# Minibinder mutations against ribosomal RNA large subunit methyltransferase H

The target was ribosomal RNA large subunit methyltransferase H from Betaproteobacteria.

Target sequence: MIIKIISIGSQPNKEINHLIDSYSHKVSAYSKIEWINLQLKSKDNNIKFKKELESRNILSKIDSNAFVISLDEKGQTFSSVEMSQKLEKIMLNHSKINFIIGGADGLDQAVLDKSNLVMSLSNLTLPHQLVKVFLIEQIYRSYSIINNLPYHRE

Starting binder: QSLIDLYEHVMEVVEEGVGLDVDAFAEERLDEAVAAGIFAEDDRANFRLFLRIGKKDWEEQNQ

The predicted pose of the binder on its target:
Amino acid sequence: MIIKIISIGSQPNKEINHLIDSYSHKVSAYSKIEWINLQLKSKDNNIKFKKELESRNILSKIDSNAFVISLDEKGQTFSSVEMSQKLEKIMLNHSKINFIIGGADGLDQAVLDKSNLVMSLSNLTLPHQLVKVFLIEQIYRSYSIINNLPYHRE
Amino acid sequence: QSLIDLYEHVMEVVEEGVGLDVDAFAEERLDEAVAAGIFAEDDRANFRLFLRIGKKDWEEQNQ
Repeated sequence: MIIKIISIGSQPNKEINHLIDSYSHKVSAYSKIEWINLQLKSKDNNIKFKKELESRNILSKIDSNAFVISLDEKGQTFSSVEMSQKLEKIMLNHSKINFIIGGADGLDQAVLDKSNLVMSLSNLTLPHQLVKVFLIEQIYRSYSIINNLPYHRE
Repeated sequence: QSLIDLYEHVMEVVEEGVGLDVDAFAEERLDEAVAAGIFAEDDRANFRLFLRIGKKDWEEQNQ
């Protein structure tokens, strides 16, 4: 099982990155974790142009045989149990999952159209700095539920 | 219950702008979760960091 996480933008501060690494290490017991962070340079401050450039680069990193999950505020929300059940079903038919985290201005429709699932981590708008750590924590929590570990309690 | 669920619960209070002491509210919720065994002791520092970032982000977008 390979989980690839494709993200746009600058890295979080050191404290958040340490937590991302800690959760990634815990997940590595169950699946290979690949982080791909795309820092895109643009001469133009035009938001539409930036999002188009981000989309082209995101699409170039998506595996052709992966189940693609985009993170978007308008996506479907899941409880931790629902997310664990969804991921378990996906893993029956796929050896690769690609998660996509857009930049501060979100994802273009071209990326959303390539997604098999569009998911939201929260009903609230999350700070960009927190999206990675919340995602990897939820992935670990899903594995803890699947494997009956004490990390998750209802 | 996950760290994001608790974060969401506390940030809803922040965004509603009630006259509540948000830090005291957050600490009570965190104490309850740790006492119930839902969170480990190390999760306290992690949650406080997330809340600090979330509050700062909210203030910057609404100033």

All structures and outcomes were computed rather than measured, with changes in binding reflecting how a structure prediction model rated each variant's interface.

## Round 1: E12D+L49F

With E12D+L49F, the binder ranked far worse than the starting design, which remained the current lead. E12 in helix 1 had rested against target L124, and L49 in helix 3 against target E15 and I16. The variant could not be placed reliably. Either the shorter acid or the bulkier ring may have fitted poorly.

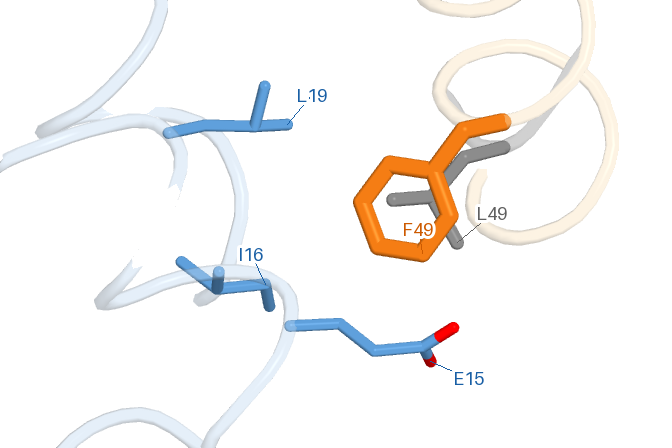
L49F near target E15, I16 and L19, with the old side chain gray, the new one orange and target residues blue. The close-ups each come from a single predicted structure, whose polar contacts are dashed; only those that persist from model to model count as bonds in the text.

## Round 2: I4V

I4V left predicted affinity about the same and was not kept. In helix 1, the smaller valine retained isoleucine's contacts with target L121, F134 and Q138 and added L126. Other gains included a hydrogen bond from binder D43 to target Y23, while binder S2 lost target R141. The rearrangement brought no clear advantage.

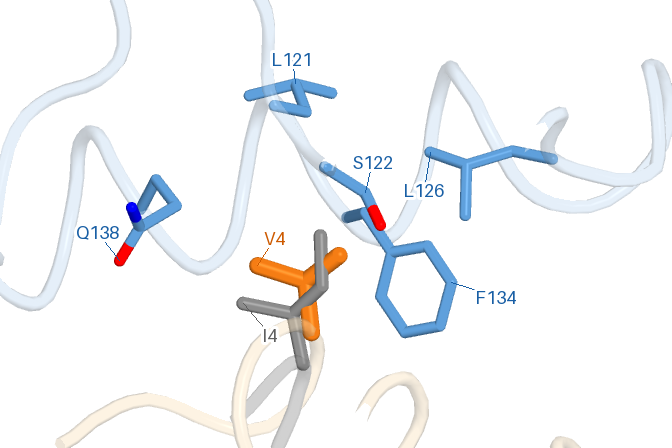
I4V among target L121, S122, L126, F134 and Q138.

## Round 3: Q1S+E8P

The calculation strongly disfavored Q1S+E8P, and the pair was dropped. Binder position 1 only grazed the target in either form. E8 had hydrogen-bonded to target S122 and the backbone of N123, whereas proline kept only the packing against target L124. Proline cannot make those side-chain bonds and may also have distorted helix 1.

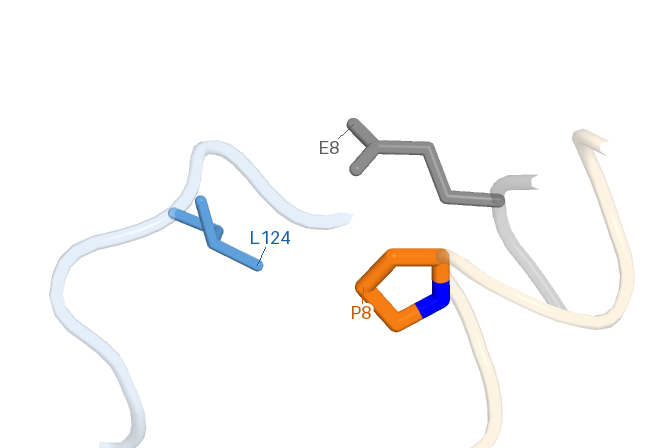
E8P beside target L124, with the old binder laid onto the new pose.

## Round 4: S2T

S2T increased predicted affinity and became the current lead. This loop residue lay against target R141 before and after. Threonine keeps the hydroxyl and adds a methyl group, which may have improved that fit or steadied the loop. No new contact explained the gain: binder Y7 actually lost target L126, and binder E8 lost its bond to target N123.

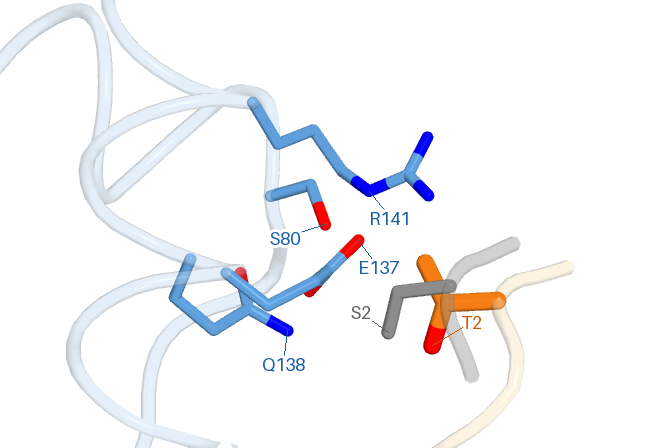
S2T near target S80, E137, Q138 and R141.

## Round 5: F50D+I53E

F50D+I53E was far less likely to bind, by the model, and was discarded. In helix 3, F50 had covered target I16, L19, L130, V133 and F134, while I53 met target I16, P127 and L130. No dependable pose emerged, plausibly because burying two carboxylates on this nonpolar patch would strip them of water without supplying polar partners.

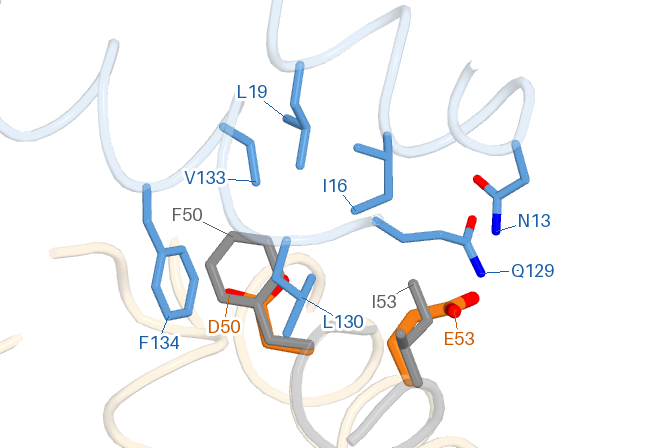
F50D+I53E laid onto the earlier design's pose, near target I16, L19, L130, V133 and F134.

## Round 6: L49H+D57L

Predicted affinity fell sharply with L49H+D57L, leaving the current lead in place. Binder L49 had contacted target E15 and I16, and binder D57 had touched target P127. The variant's position was too uncertain to assign contacts. The more polar histidine may have suited target I16 poorly, but its effect could not be separated from that of D57L.

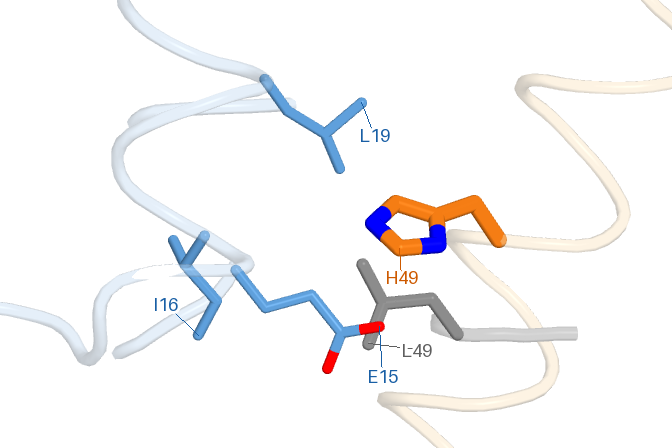
L49H beside target E15, I16 and L19.

## Round 7: T2W+I53Q

T2W+I53Q ranked far below the current lead and was rejected. The model found no convincing arrangement for the complex. Tryptophan may have been too large for threonine's place beside target R141, and glutamine put a polar amide where isoleucine had met nonpolar target I16, P127 and L130. Either could have been responsible.

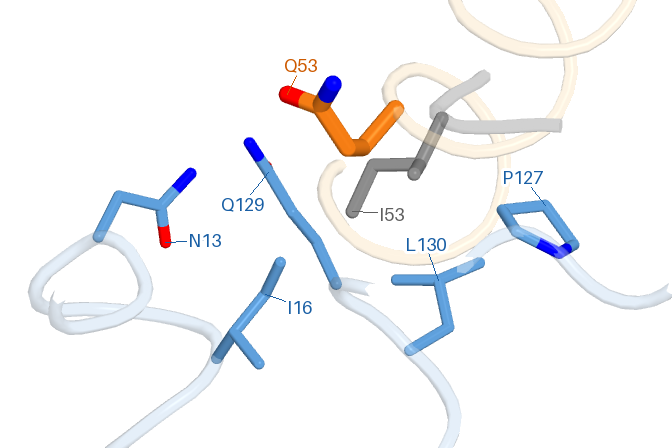
I53Q among target N13, I16, P127, Q129 and L130.

## Round 8: T2S+D57Q

T2S+D57Q was disfavored by the calculation, so T2 and D57 stayed. Serine only brushed target Q138 and R141, whereas threonine had packed against R141. Glutamine preserved the contact with target P127. Looser packing at position 2 would agree with round 4, although D57Q may have contributed.

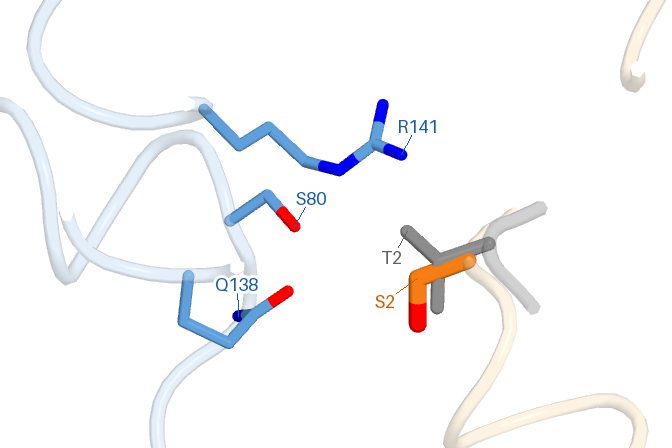
T2S near target S80, Q138 and R141.

## Round 9: E12A+D57T

E12A+D57T decreased predicted affinity and was not carried forward. Alanine lost the glutamate's contact with target L124, while threonine still met target P127. Position 12 may need a longer side chain to reach the leucine, though neither shortening, here or in round 1, was tested alone.

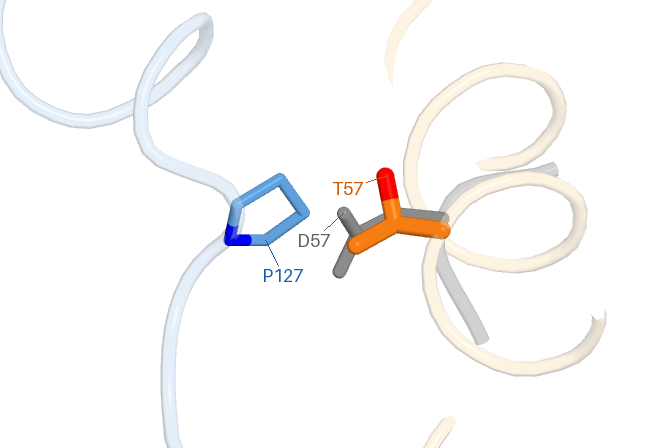
D57T beside target P127.

## Round 10: E15Q+I53L

By the model, E15Q+I53L made binding much less likely, and the current lead stood. Binder position 15, in helix 1, skimmed target L124 in both forms. Leucine at 53 kept target I16 but lost P127 and L130. Since leucine is also hydrophobic, this suggested that isoleucine's branching mattered, although E15Q could have shared the blame.

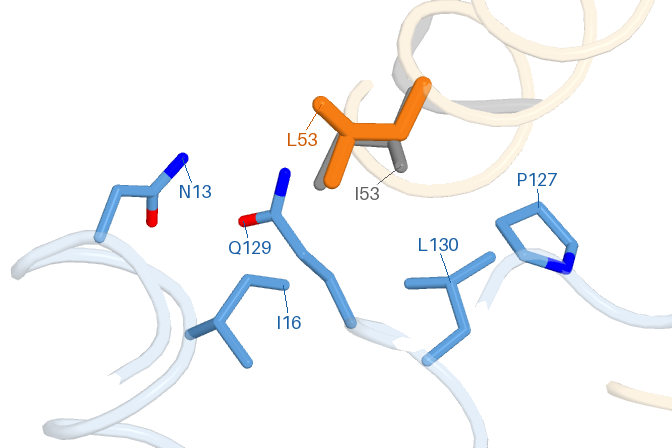
I53L among target N13, I16, P127, Q129 and L130.

## Round 11: I4V

I4V, now made alongside T2, ranked worse and was set aside. Valine kept target F134 and exchanged Q138 for L126, while binder I53 lost target P127. The same mutation had been neutral in round 2, so the cost of removing one carbon apparently depended on the neighboring sequence.

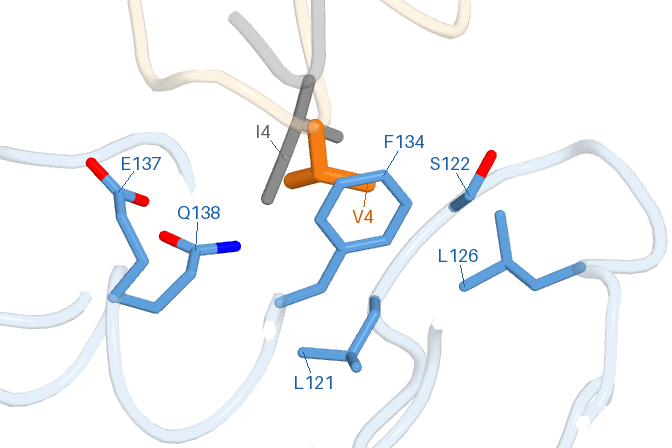
I4V among target L121, L126, F134, E137 and Q138.

## Round 12: V34I+N46D

The calculation favored V34I+N46D, and both mutations joined T2 in the current lead. Position 34, in helix 2, had no stable target contact in either form, and position 46, in helix 3, stayed against target L19. Binder Y7 regained target L126, and binder E8 its bond to the target N123 backbone. Those contacts had also returned in losing variants, so they did not explain the gain by themselves.

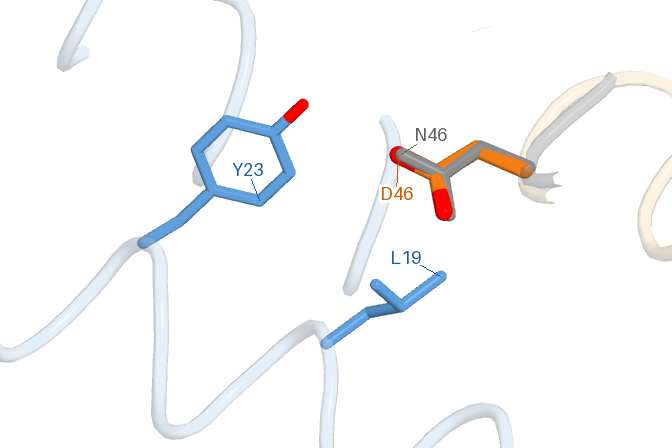
N46D beside target L19 and Y23.

## Round 13: I38G

Predicted affinity decreased with I38G, which was not retained. This loop isoleucine had only grazed target R153. With glycine, the neighboring binder G37 lost its backbone hydrogen bond to that arginine, and binder E8 lost its bond to target N123. The large side chain may have helped hold the loop in position.

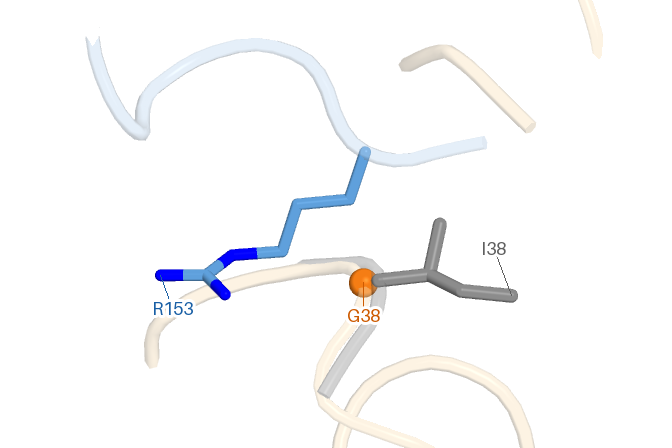
I38G near target R153.

## Round 14: D46K+F50Y

D46K+F50Y ranked better and became the current lead. Lysine kept the packing against target L19 and added a hydrogen bond to target Y23, a combination suited to its long carbon chain and terminal amine. Tyrosine preserved the ring's contacts with target I16, L19, L130, V133 and F134. The new bond was a plausible contributor, but neither mutation was tested alone.

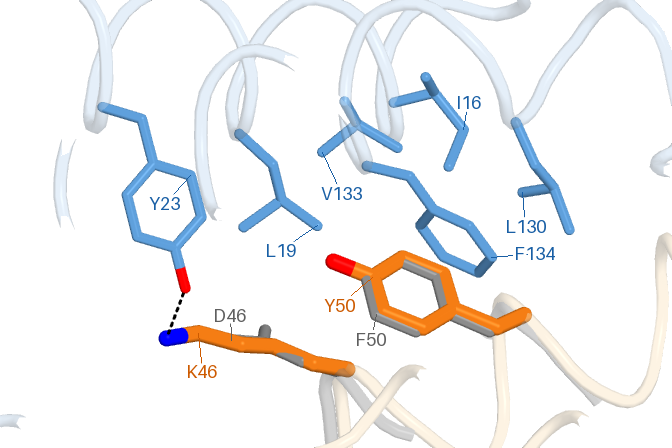
D46K+F50Y with target I16, L19, Y23, L130, V133 and F134.

## Round 15: I38A+G54A

I38A+G54A was heavily disfavored by the calculation and was dropped. Alanine at 38 kept a faint contact with target R153 but not E154. Position 54, in helix 3, remained at the fringe of target P127, while binder I53 lost its packing there. The added methyl may have displaced its neighbor, compounding any loss of loop support.

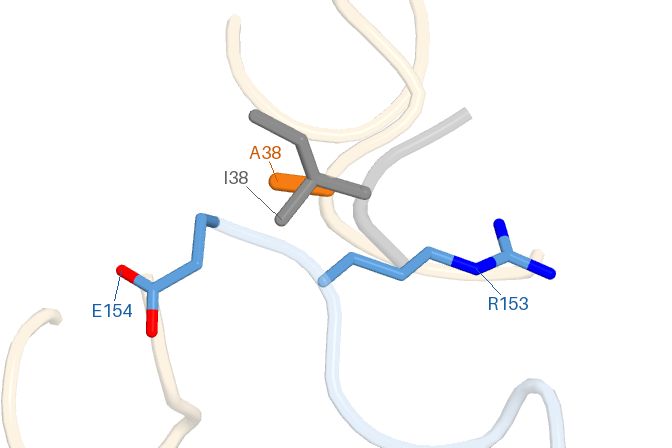
I38A near target R153 and E154.

## Round 16: I38S

The I38S variant was less likely to bind, by the model, so isoleucine stayed. Serine lightly touched target R153 but no longer E154, and binder E8 lost its bond to target N123. As with glycine and alanine, the result suggested that hydrophobic bulk here supported the binder's shape despite little direct contact.

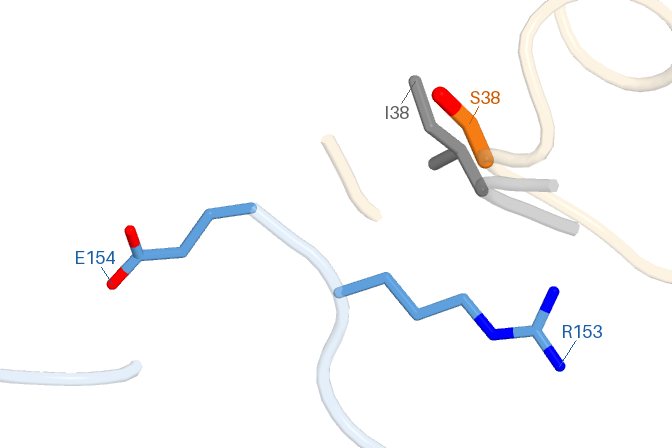
I38S beside target R153 and E154.

## Round 17: F47L+Y50F

A large drop in predicted affinity followed F47L+Y50F, and neither mutation was kept. Phenylalanine at 50 lost target I16, binder R52 lost its salt bridge to target E15, and binder E8 its bond to target N123. Position 47 made no lasting target contact in either form. Because F50 had reached target I16 in earlier leads, F47L may have shifted helix 3 by changing the binder's internal packing.

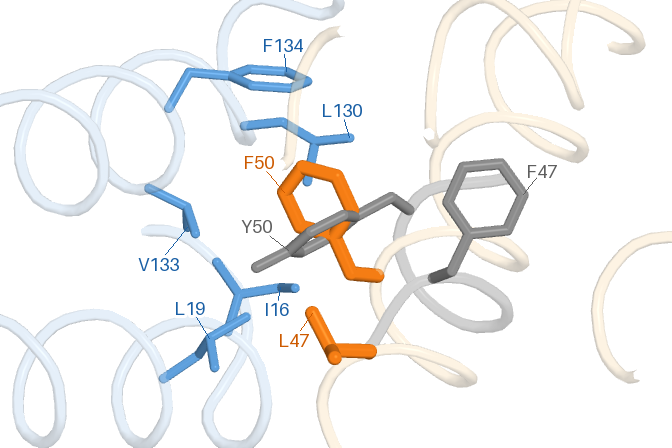
F47L+Y50F with target I16, L19, L130, V133 and F134.

## Round 18: E8H+D57A

E8H+D57A ranked worse than the current lead and was rejected. Histidine kept a hydrogen bond to target S122 and added one to the target L121 backbone, but gave up N123 and L124. Alanine still met target P127. Glutamate may have fitted this target loop better, though removing the charge at 57 could also have mattered.

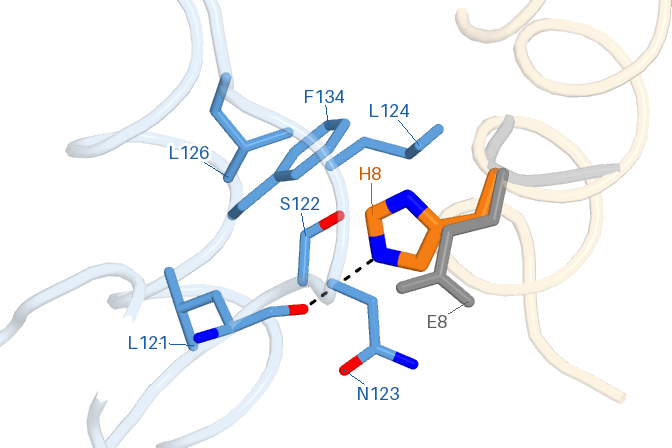
E8H near target L121, S122, N123 and L124.

## Round 19: L49P+R52Q

With L49P+R52Q, the model judged binding far less likely, and the current lead was unchanged. The variant had no trustworthy pose. Proline probably disrupted helix 3 where leucine had lain against target E15 and I16, and neutral glutamine could not replace arginine's salt bridge to target E15.

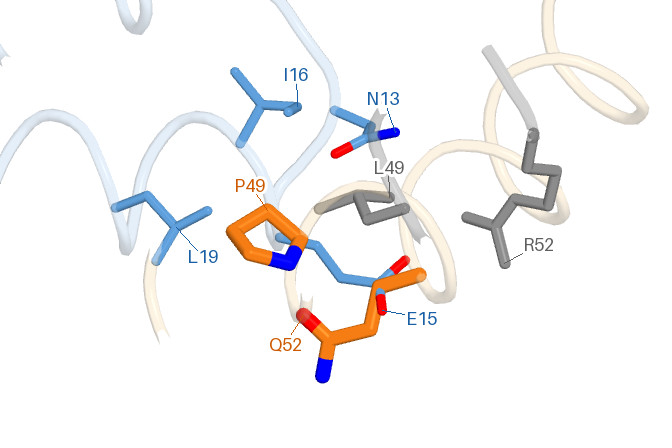
L49P+R52Q laid onto the earlier design's pose, near target N13, E15, I16 and L19.

## Final design: S2T+V34I+N46K+F50Y

The best design came from round 14. It ranked far better than the start, and its interface was predicted with confidence.

Final binder: QTLIDLYEHVMEVVEEGVGLDVDAFAEERLDEAIAAGIFAEDDRAKFRLYLRIGKKDWEEQNQ

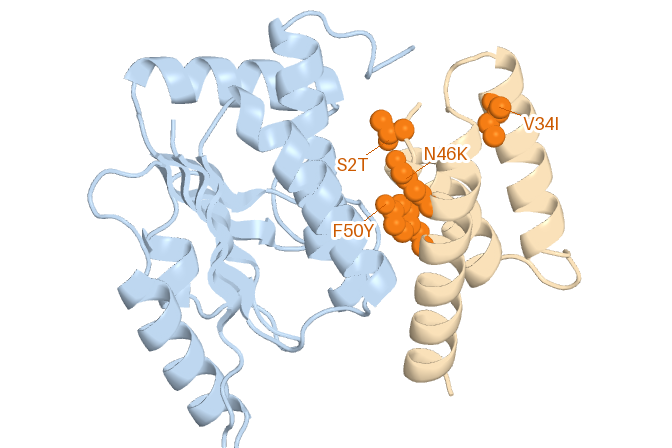
The final complex, with the target pale blue, the binder pale orange and side chains that differ from the start as orange spheres.

## What this target wants from a binder

The predictions favored a hydrophobic face on helix 3. An aromatic ring at binder position 50 covered target I16, L19, L130, V133 and F134, flanked by leucine at 49 and isoleucine at 53. Around it, binder K46 hydrogen-bonded to target Y23, binder R52 paired with target E15, and binder D57 rested on target P127.

On helix 1, the favored design used isoleucine at 4 and tyrosine at 7 against target F134 and its neighbors, with glutamates at 8 and 12 along the target loop from S122 to L124. Threonine at binder position 2 was preferred over serine beside target R141.

The calculation disfavored small residues at binder position 38, and valine at 4 once T2 was present. It also disfavored variants with helix prolines, acidic or amide side chains at 50 or 53, leucine at 47 or 53, or replacements at 8, 12, 49, 52 or 57. These all came in paired mutations, so their individual costs remained uncertain.